Interviewer: The target is a lipid/polyisoprenoid-binding YceI-like domain-containing protein from Flavobacteriaceae, possibly one domain of it: MLFGKKLLLWISLGMLFLPSKTENKITILDKEAEINIHLASKDITGSIGGLTTKVFFDPDKLYNSYVHADLKTESVRTGSKIRDIKLMSKKFLYKKKFPTISFRSTKIMEMDHGYIVDGKLTIRDVTKKVSLDIMYSEGIIAGFASINLMDFGIEMADLRRENKLDVYIKVPVNRHAKEADATDLDN

The starting design is a 91-residue minibinder: MIEELMEEIIEEAFEELYEEIAERRENGEEFDKDDLDELLEEFFENSYEKFLEKLKKSGGFSEGVDEDDLYEEFEEAFDDHLDRFEREFRR

This is the structural model for those sequences.
């Protein structure tokens, strides 16, 4: 029967070309994440906590991979209690209305020395495109991003260039790899 | 001089803060952490403005003092008193 022969071909071909299972190859250790910020214009350093992630990373299928990250607005610390209180107000982060700072990836690209993670960063009621420079070494993800706070309606200083905020990410991860794959990846 | 004026203004601000809290409690108002933070921000800004006005009248501001450095110093001094305030009145 012609239909049965074509069906067997599709099943056989489908089993032969079953994509390598799309499997998450990484586990993010959210509780051990360090996210540090630096506003160079005023020499302010700080941290953000309360990281919660949903990550699906397959280095063989980046088009299926994604990073979702949430941070608690209330967790921002800059080394000054009164500054942190002011940062929670309507003029700045507006914690009462916007208790979460969020990132949602749109594209992950492999580069010579790591990855570029394009995505959308939401602070307050504003969402902007941001790129994360990501490096992986020895069980640690190290990341960097630069944003301008004025793009989110936050003015720490008068001039736009003075509102540039550098973001440094350091997070431990567990990578899940087969023994053969691990040997190949050491290159 | 600048440090002494800064300390005087901040001590006055915290005395006024205690009085404001006491008044609200006497009026039967519940006073949560968000209410306290809002008051702290208000008292900080008002006391800093008061500090700058008094500094200008004393001529200290005309000696090429950097306003950003003054703000940072005032902020640090205010935080020191805030640490003391929090330890005494955490309830």
């Amino acid at each position: 029967m012609l239909f049965g022969k074509k069906l067997l071909l599709w099943i056989s071909l489908g089993m032969l070309f079953l994509p390598s299972k799309t499997e998450n190859k990484i586990t993010i250790l959210d509780k051990e994440a360090e996210i540090n910020i630096h506003l160079a214009s005023k020499d302010i350093t700080g941290s953000i906590g309360g990281l919660t992630t949903k990550v699906f990373f397959d280095p063989d299928k980046l088009y299926n991979s994604y990073v979702h990250a949430d941070l608690k607005t209330e967790s921002v610390r800059t080394g000054s209690k009164i500054r942190d209180i002011k940062l929670m107000s309507k003029k700045f982060l507006y914690k009462k209305k916007f208790p979460t700072i969020s990132f949602r990836s749109t594209k992950i690209m492999e580069m010579d020395h790591g990855y570029i993670v394009d995505g959308k960063l939401t602070i307050r009621d504003v969402t902007k495109k941001v790129s994360l420079d990501i490096m992986y070494s020895e069980g640690i993800i190290a990341g960097f991003a630069s944003i301008n706070l004025m793009d989110f309606g936050i003015e720490m200083a008068d001039l736009r260039r003075e509102n540039k905020l550098d973001v440094y990410i350091k997070v431990p991860v567990n990578r899940h790899a087969k023994e053969a794959d691990a040997t190949d990846l050491d290159n | 001089m600048i440090e002494e004026l800064m300390e005087e203004i901040i001590e006055e601000a915290f005395e006024e803060l205690y009085e404001e809290i006491a008044e609200r409690r006497e009026n039967g108002e519940e006073f949560d952490k968000d209410d306290l933070d809002e008051l702290l921000e208000e008292f900080f800004e008002n006391s800093y403005e008061k500090f700058l006005e008094k500094l200008k009248k004393s001529g200290g501001f005309s000696e090429g003092v950097d306003e950003d450095d003054l703000y940072e110093e005032f902020e640090e001094a205010f935080d020191d008193h805030l640490d003391r305030f929090e330890r005494e009145f955490r309830r």

How does it sit?

Designer: Its second and third helices lie against a short target helix. Binder residues Leu40, Phe44 and Phe78 cover the target's Ile82 and Ile85, while acidic side chains around them pair with the target's Lys81, Arg83, Lys86 and Lys95. These structures are computed, so every effect on binding is a prediction, not a measurement.

Interviewer: What does the first mutation, F44I in the binder's second helix, do?

Designer: Predicted affinity falls sharply. Phe44 rests against the target's Ile82 and Lys86, and with isoleucine the model finds no reliable placement for the binder. A shorter, branched side chain probably cannot cover what the ring does.

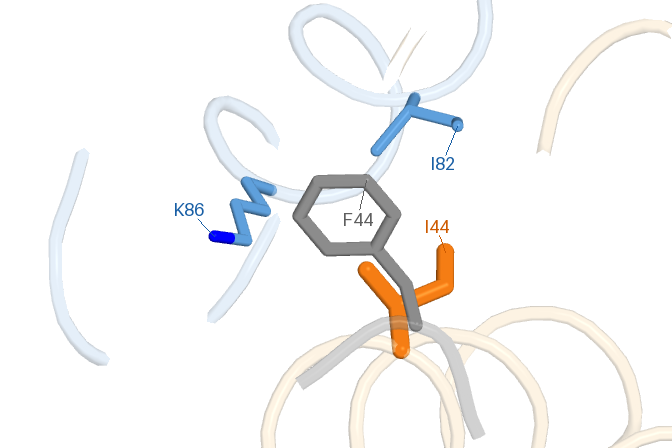
F44I beside target Ile82 and Lys86, with the old side chain gray, the new one orange and target residues blue. These views use one predicted model apiece and draw its polar contacts as dashes; the text follows the consensus of the predictions, so the two can differ.

Interviewer: And D79I, in the third helix?

Designer: It ranks far worse. Asp79 hydrogen-bonds to the target's Ser80 and to the backbone of Lys81 and Ile82, apparently capping the start of that helix. Isoleucine has no side-chain oxygen for those bonds, and the complex becomes uncertain.

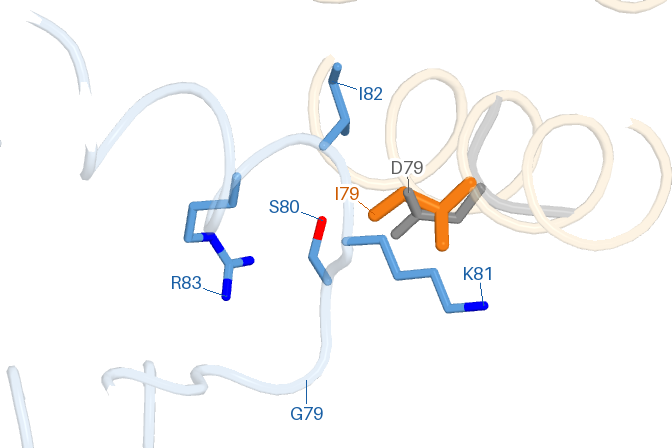
D79I overlaid on the earlier pose, near target Ser80, Lys81 and Ile82.

Interviewer: How does F44M fare?

Designer: The modelled interaction gets weaker, though less drastically than with isoleucine. Methionine's length may replace some of the ring's packing on target Ile82 and Lys86, but its position is too uncertain to confirm that.

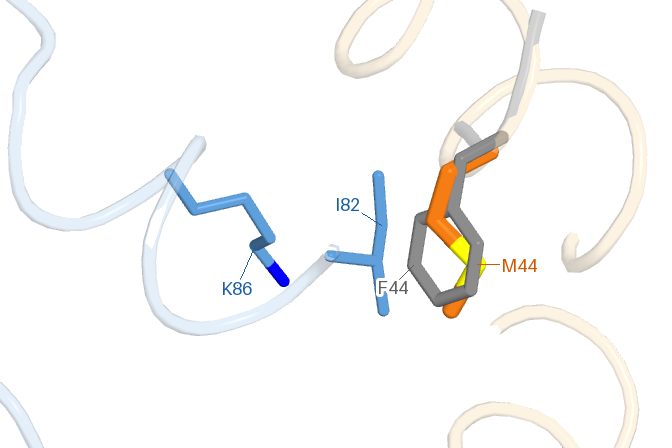
F44M with target Ile82 and Lys86.

Interviewer: What about D34R, in the second helix?

Designer: That is computed to be strongly unfavorable. Asp34 forms a salt bridge with the target's Lys95 and touches Lys96. Arginine brings a positive charge to those lysines, so repulsion plausibly explains why no dependable complex emerges.

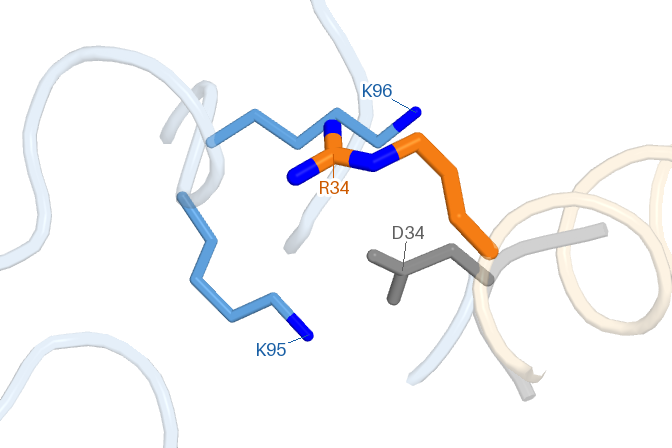
D34R overlaid on the earlier pose, near target Lys95 and Lys96.

Interviewer: What happens with E75Q, in the third helix?

Designer: Predicted affinity falls. Glu75 lies against the target's Ser80, Ile82 and Arg83, forming a salt bridge with the arginine. Glutamine has nearly the same shape, yet leaves the binder's placement in doubt, which suggests that the charge matters.

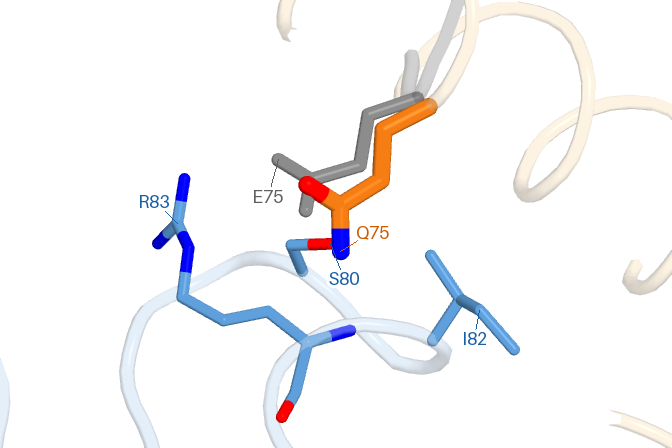
E75Q overlaid on the earlier pose, near target Ser80, Ile82 and Arg83.

Interviewer: The next round is L40S, in the second helix. How does it compare?

Designer: It is much less likely to bind, by the model. Leu40 contacts the target's Ile85, whereas the serine variant has no clear binding arrangement. A small polar group probably suits this nonpolar spot poorly, and serine may also loosen the binder's helix.

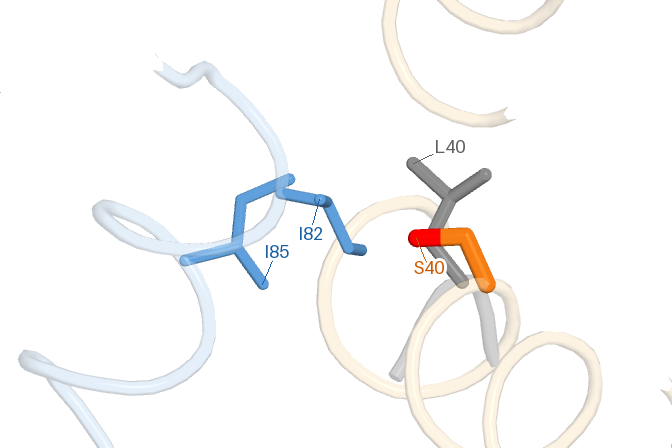
L40S overlaid on the earlier pose, near target Ile82 and Ile85.

Interviewer: And D79Y?

Designer: The modelled interaction gets much weaker, with no trustworthy fit. Tyrosine can hydrogen-bond, but its hydroxyl probably sits too far out to replace aspartate's bonds to target Ser80 and the neighboring backbone.

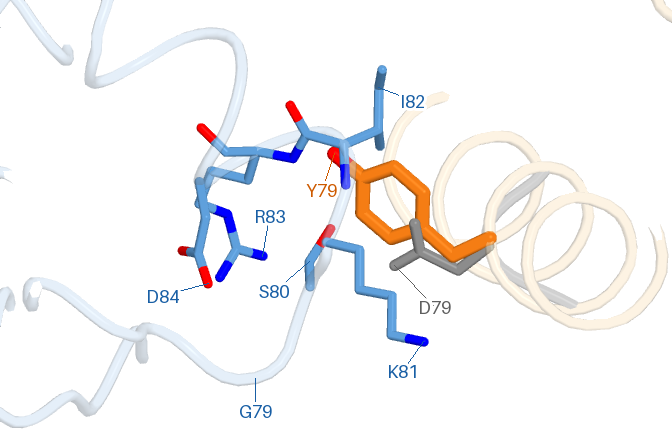
D79Y overlaid on the earlier pose, near target Gly79 through Asp84.

Interviewer: What does L82K do in the binder's third helix?

Designer: It ranks far worse. The binder's Leu82 only grazes the target's Lys81, Ile82 and Ile85, so lost contacts hardly explain why the model can no longer place the binder. Lysine may repel target Lys81 or disturb the binder's own packing.

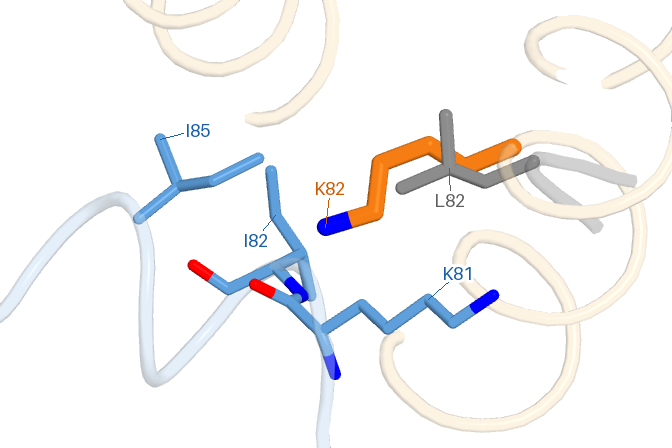
L82K overlaid on the earlier pose, near target Lys81, Ile82 and Ile85.

Interviewer: How about D79W?

Designer: Predicted affinity drops steeply, and the complex is again unresolved. Like isoleucine and tyrosine, tryptophan lacks the compact carboxylate that seems to suit the backbone of target Lys81 and Ile82. The starting sequence remains the working design.

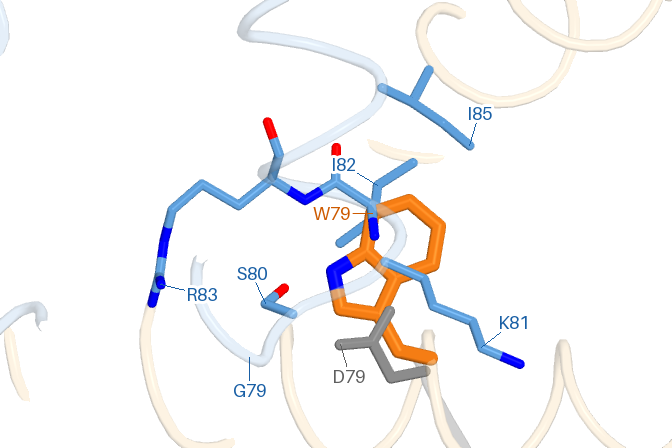
D79W overlaid on the earlier pose, near target Ser80, Lys81, Ile82 and Ile85.

Interviewer: What comes of E72K, in the third helix?

Designer: Predicted affinity rises sharply, and this becomes the working design. Glu72 has no consistent contact with the target, while Lys72 hydrogen-bonds to the backbone of the target's Lys42 and Asp43, a patch outside the main contact helix. Lysine can donate hydrogen bonds to backbone carbonyls, which glutamate cannot. Removing a negative charge near Asp43 may help too.

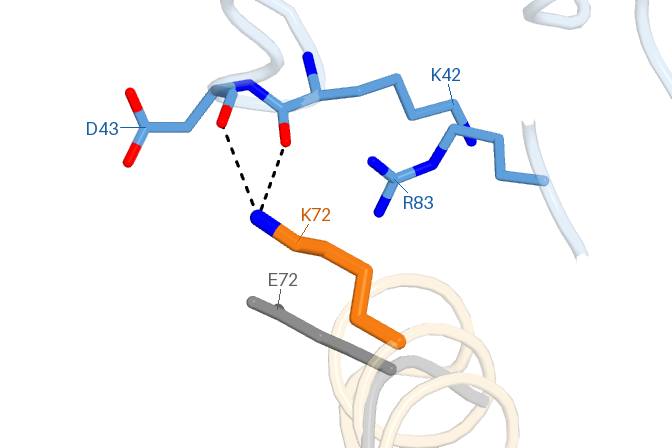
E72K with target Lys42, Asp43 and Arg83.

Interviewer: On that background, what does E41L do in the second helix?

Designer: The modelled interaction gets stronger, so Leu41 joins Lys72 in the working design. Glu41 leans on the target's Lys86 and hydrogen-bonds to Ser89. Leucine keeps only the Lys86 contact, and the binder's Phe44 stops packing against that lysine. Those losses don't explain a gain, but leucine may better match the hydrocarbon stem of Lys86.

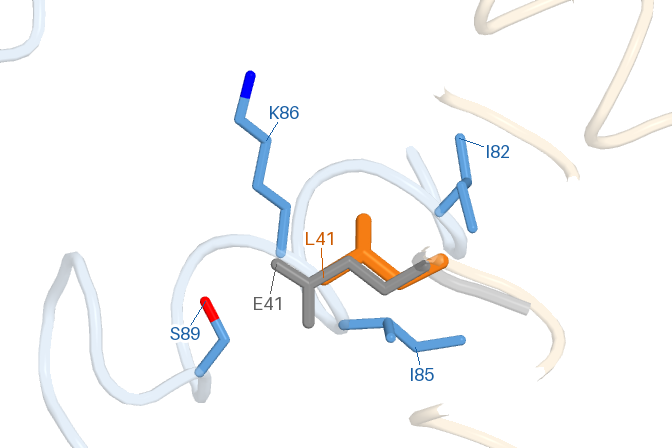
E41L with target Ile82, Ile85, Lys86 and Ser89.

Interviewer: And D37N, a turn earlier in that helix?

Designer: It ranks about the same, so Asp37 stays. Both side chains rest on the target's Ile85, a contact that apparently needs no charge.

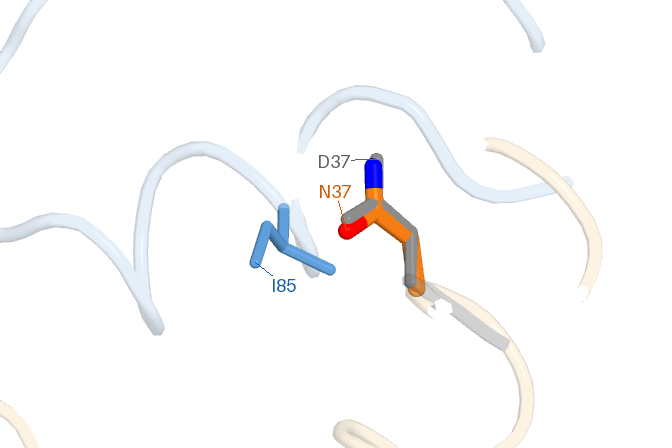
D37N with target Ile85.

Interviewer: How does L41D compare?

Designer: It is computed to be highly unfavorable. Leucine's packing against target Lys86 gives way to an uncertain complex. An acid might seem suited to a lysine, but aspartate probably offers too little nonpolar surface, and it supports helices less well than leucine or glutamate.

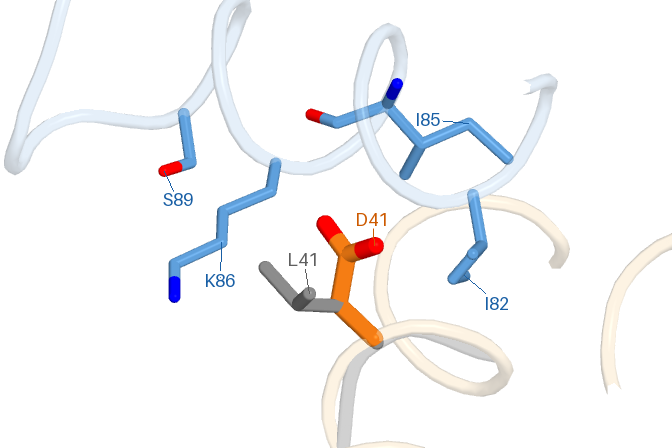
L41D overlaid on the earlier pose, near target Ile82, Ile85, Lys86 and Ser89.

Interviewer: What about R91Q, at the binder's C-terminus?

Designer: Predicted affinity is essentially unchanged, and the mutation is not kept. Neither residue makes lasting contact with the target from this loop position.

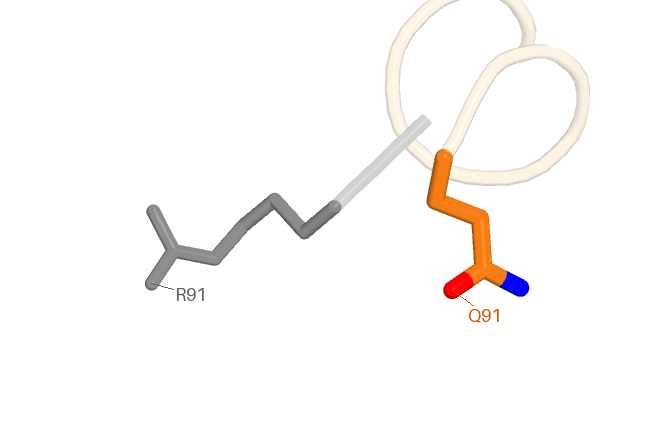
R91Q, with no target residue close enough to draw.

Interviewer: What happens with L40A?

Designer: The ranking holds level, and Leu40 stays. In the working design, leucine only brushes the target's Ile82 and Ile85, and alanine still brushes Ile82. Serine's earlier penalty may therefore reflect polarity or helix stability more than size, although that round lacks Lys72 and Leu41, so the comparison is imperfect.

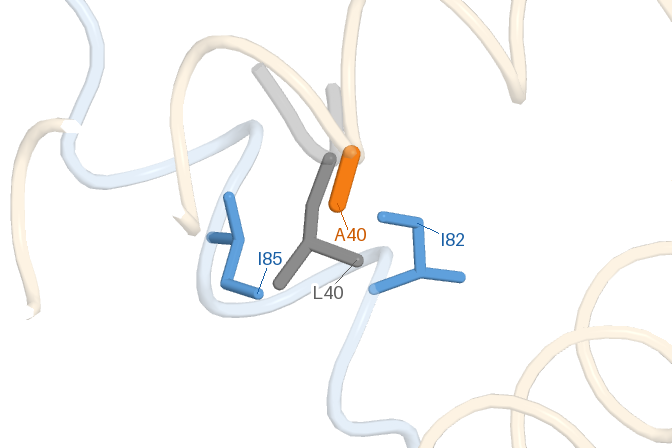
L40A with target Ile82 and Ile85.

Interviewer: And L82V?

Designer: It is about as likely to bind, by the model, and is not carried forward. Leucine here now lies against the target's Lys81. Valine does likewise, and the binder's Asp83 gains a contact with that lysine. A smaller nonpolar residue seems sufficient.

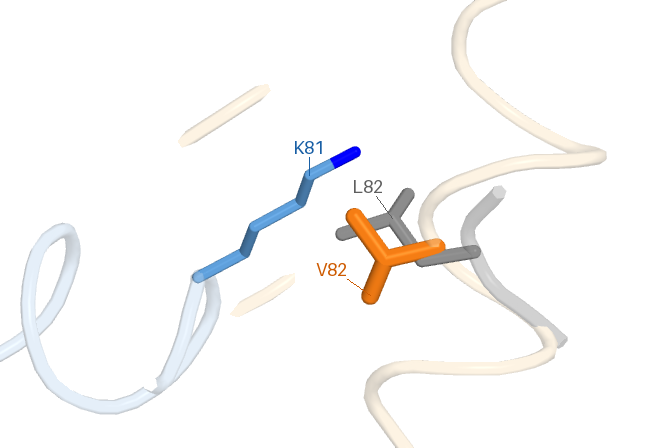
L82V with target Lys81.

Interviewer: How does L40I fare?

Designer: The modelled interaction is about as strong, so leucine remains. Either residue makes only glancing contact with target Ile82 and Ile85. Elsewhere, binder Asp83 gains packing on target Lys81, while binder Asp68 loses its packing on target Lys42.

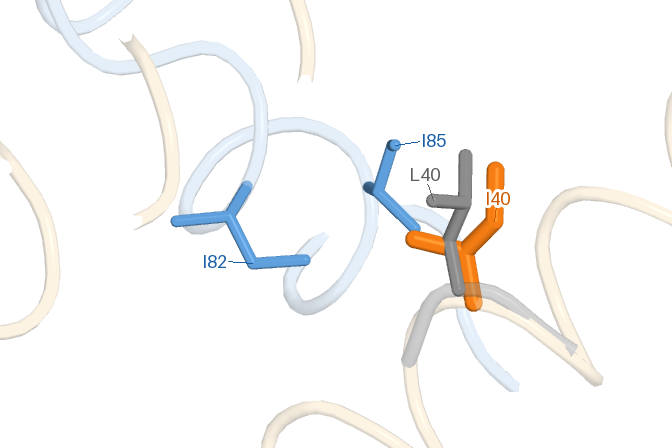
L40I with target Ile82 and Ile85.

Interviewer: What does K72Q do?

Designer: It is computed to be roughly neutral, and Lys72 stays. Glutamine keeps the hydrogen bond to the backbone of target Lys42 but loses the one to Asp43. Positive charge thus looks dispensable, and the earlier gain more likely comes from adding a donor, removing the acid, or both.

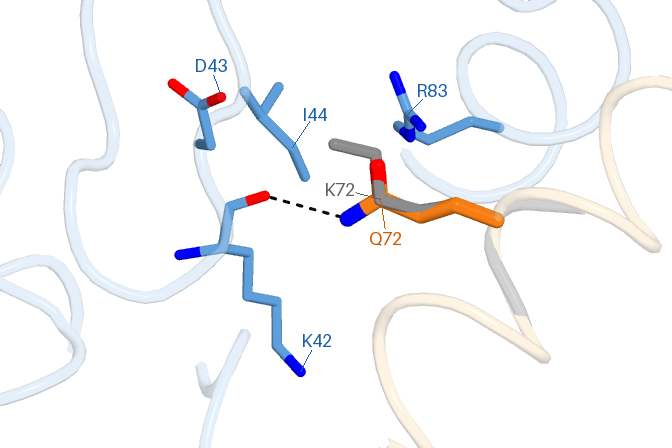
K72Q with target Lys42, Asp43, Ile44 and Arg83.

Interviewer: Which design is best overall?

Designer: The one carrying E72K and E41L, which ranks far better than the start and has a confidently predicted interface: MIEELMEEIIEEAFEELYEEIAERRENGEEFDKDDLDELLLEFFENSYEKFLEKLKKSGGFSEGVDEDDLYKEFEEAFDDHLDRFEREFRR

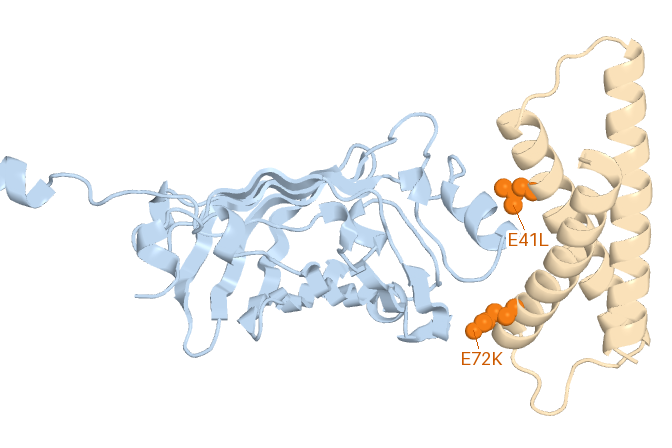
The final complex, with the target pale blue, the binder pale orange, and the E41L and E72K side chains as orange spheres.

Interviewer: So what does this target want from a binder?

Designer: The predictions favor a nonpolar center bordered by well-placed acids. On the binder, that means phenylalanine at 44 over target Ile82 and leucine at 41 against target Lys86. They favor Asp79 at the start of the target helix, Glu75 facing target Arg83, Asp34 facing target Lys95, and a long hydrogen-bond donor at 72, lysine or glutamine, reaching the backbone of target Lys42. The binder's Glu45, Asp68, Tyr71, Phe78 and Glu86 also make contacts, but no mutation tests them.

There is some freedom in the improved binder, since the model accepts asparagine at 37, alanine or isoleucine at 40, valine at 82 and glutamine at 91. It disfavors nonpolar or aromatic replacements for Asp79, losing the ring at 44 or the charge at 75, positive charge at 34 or 82, serine at 40, aspartate at 41 and glutamate at 72.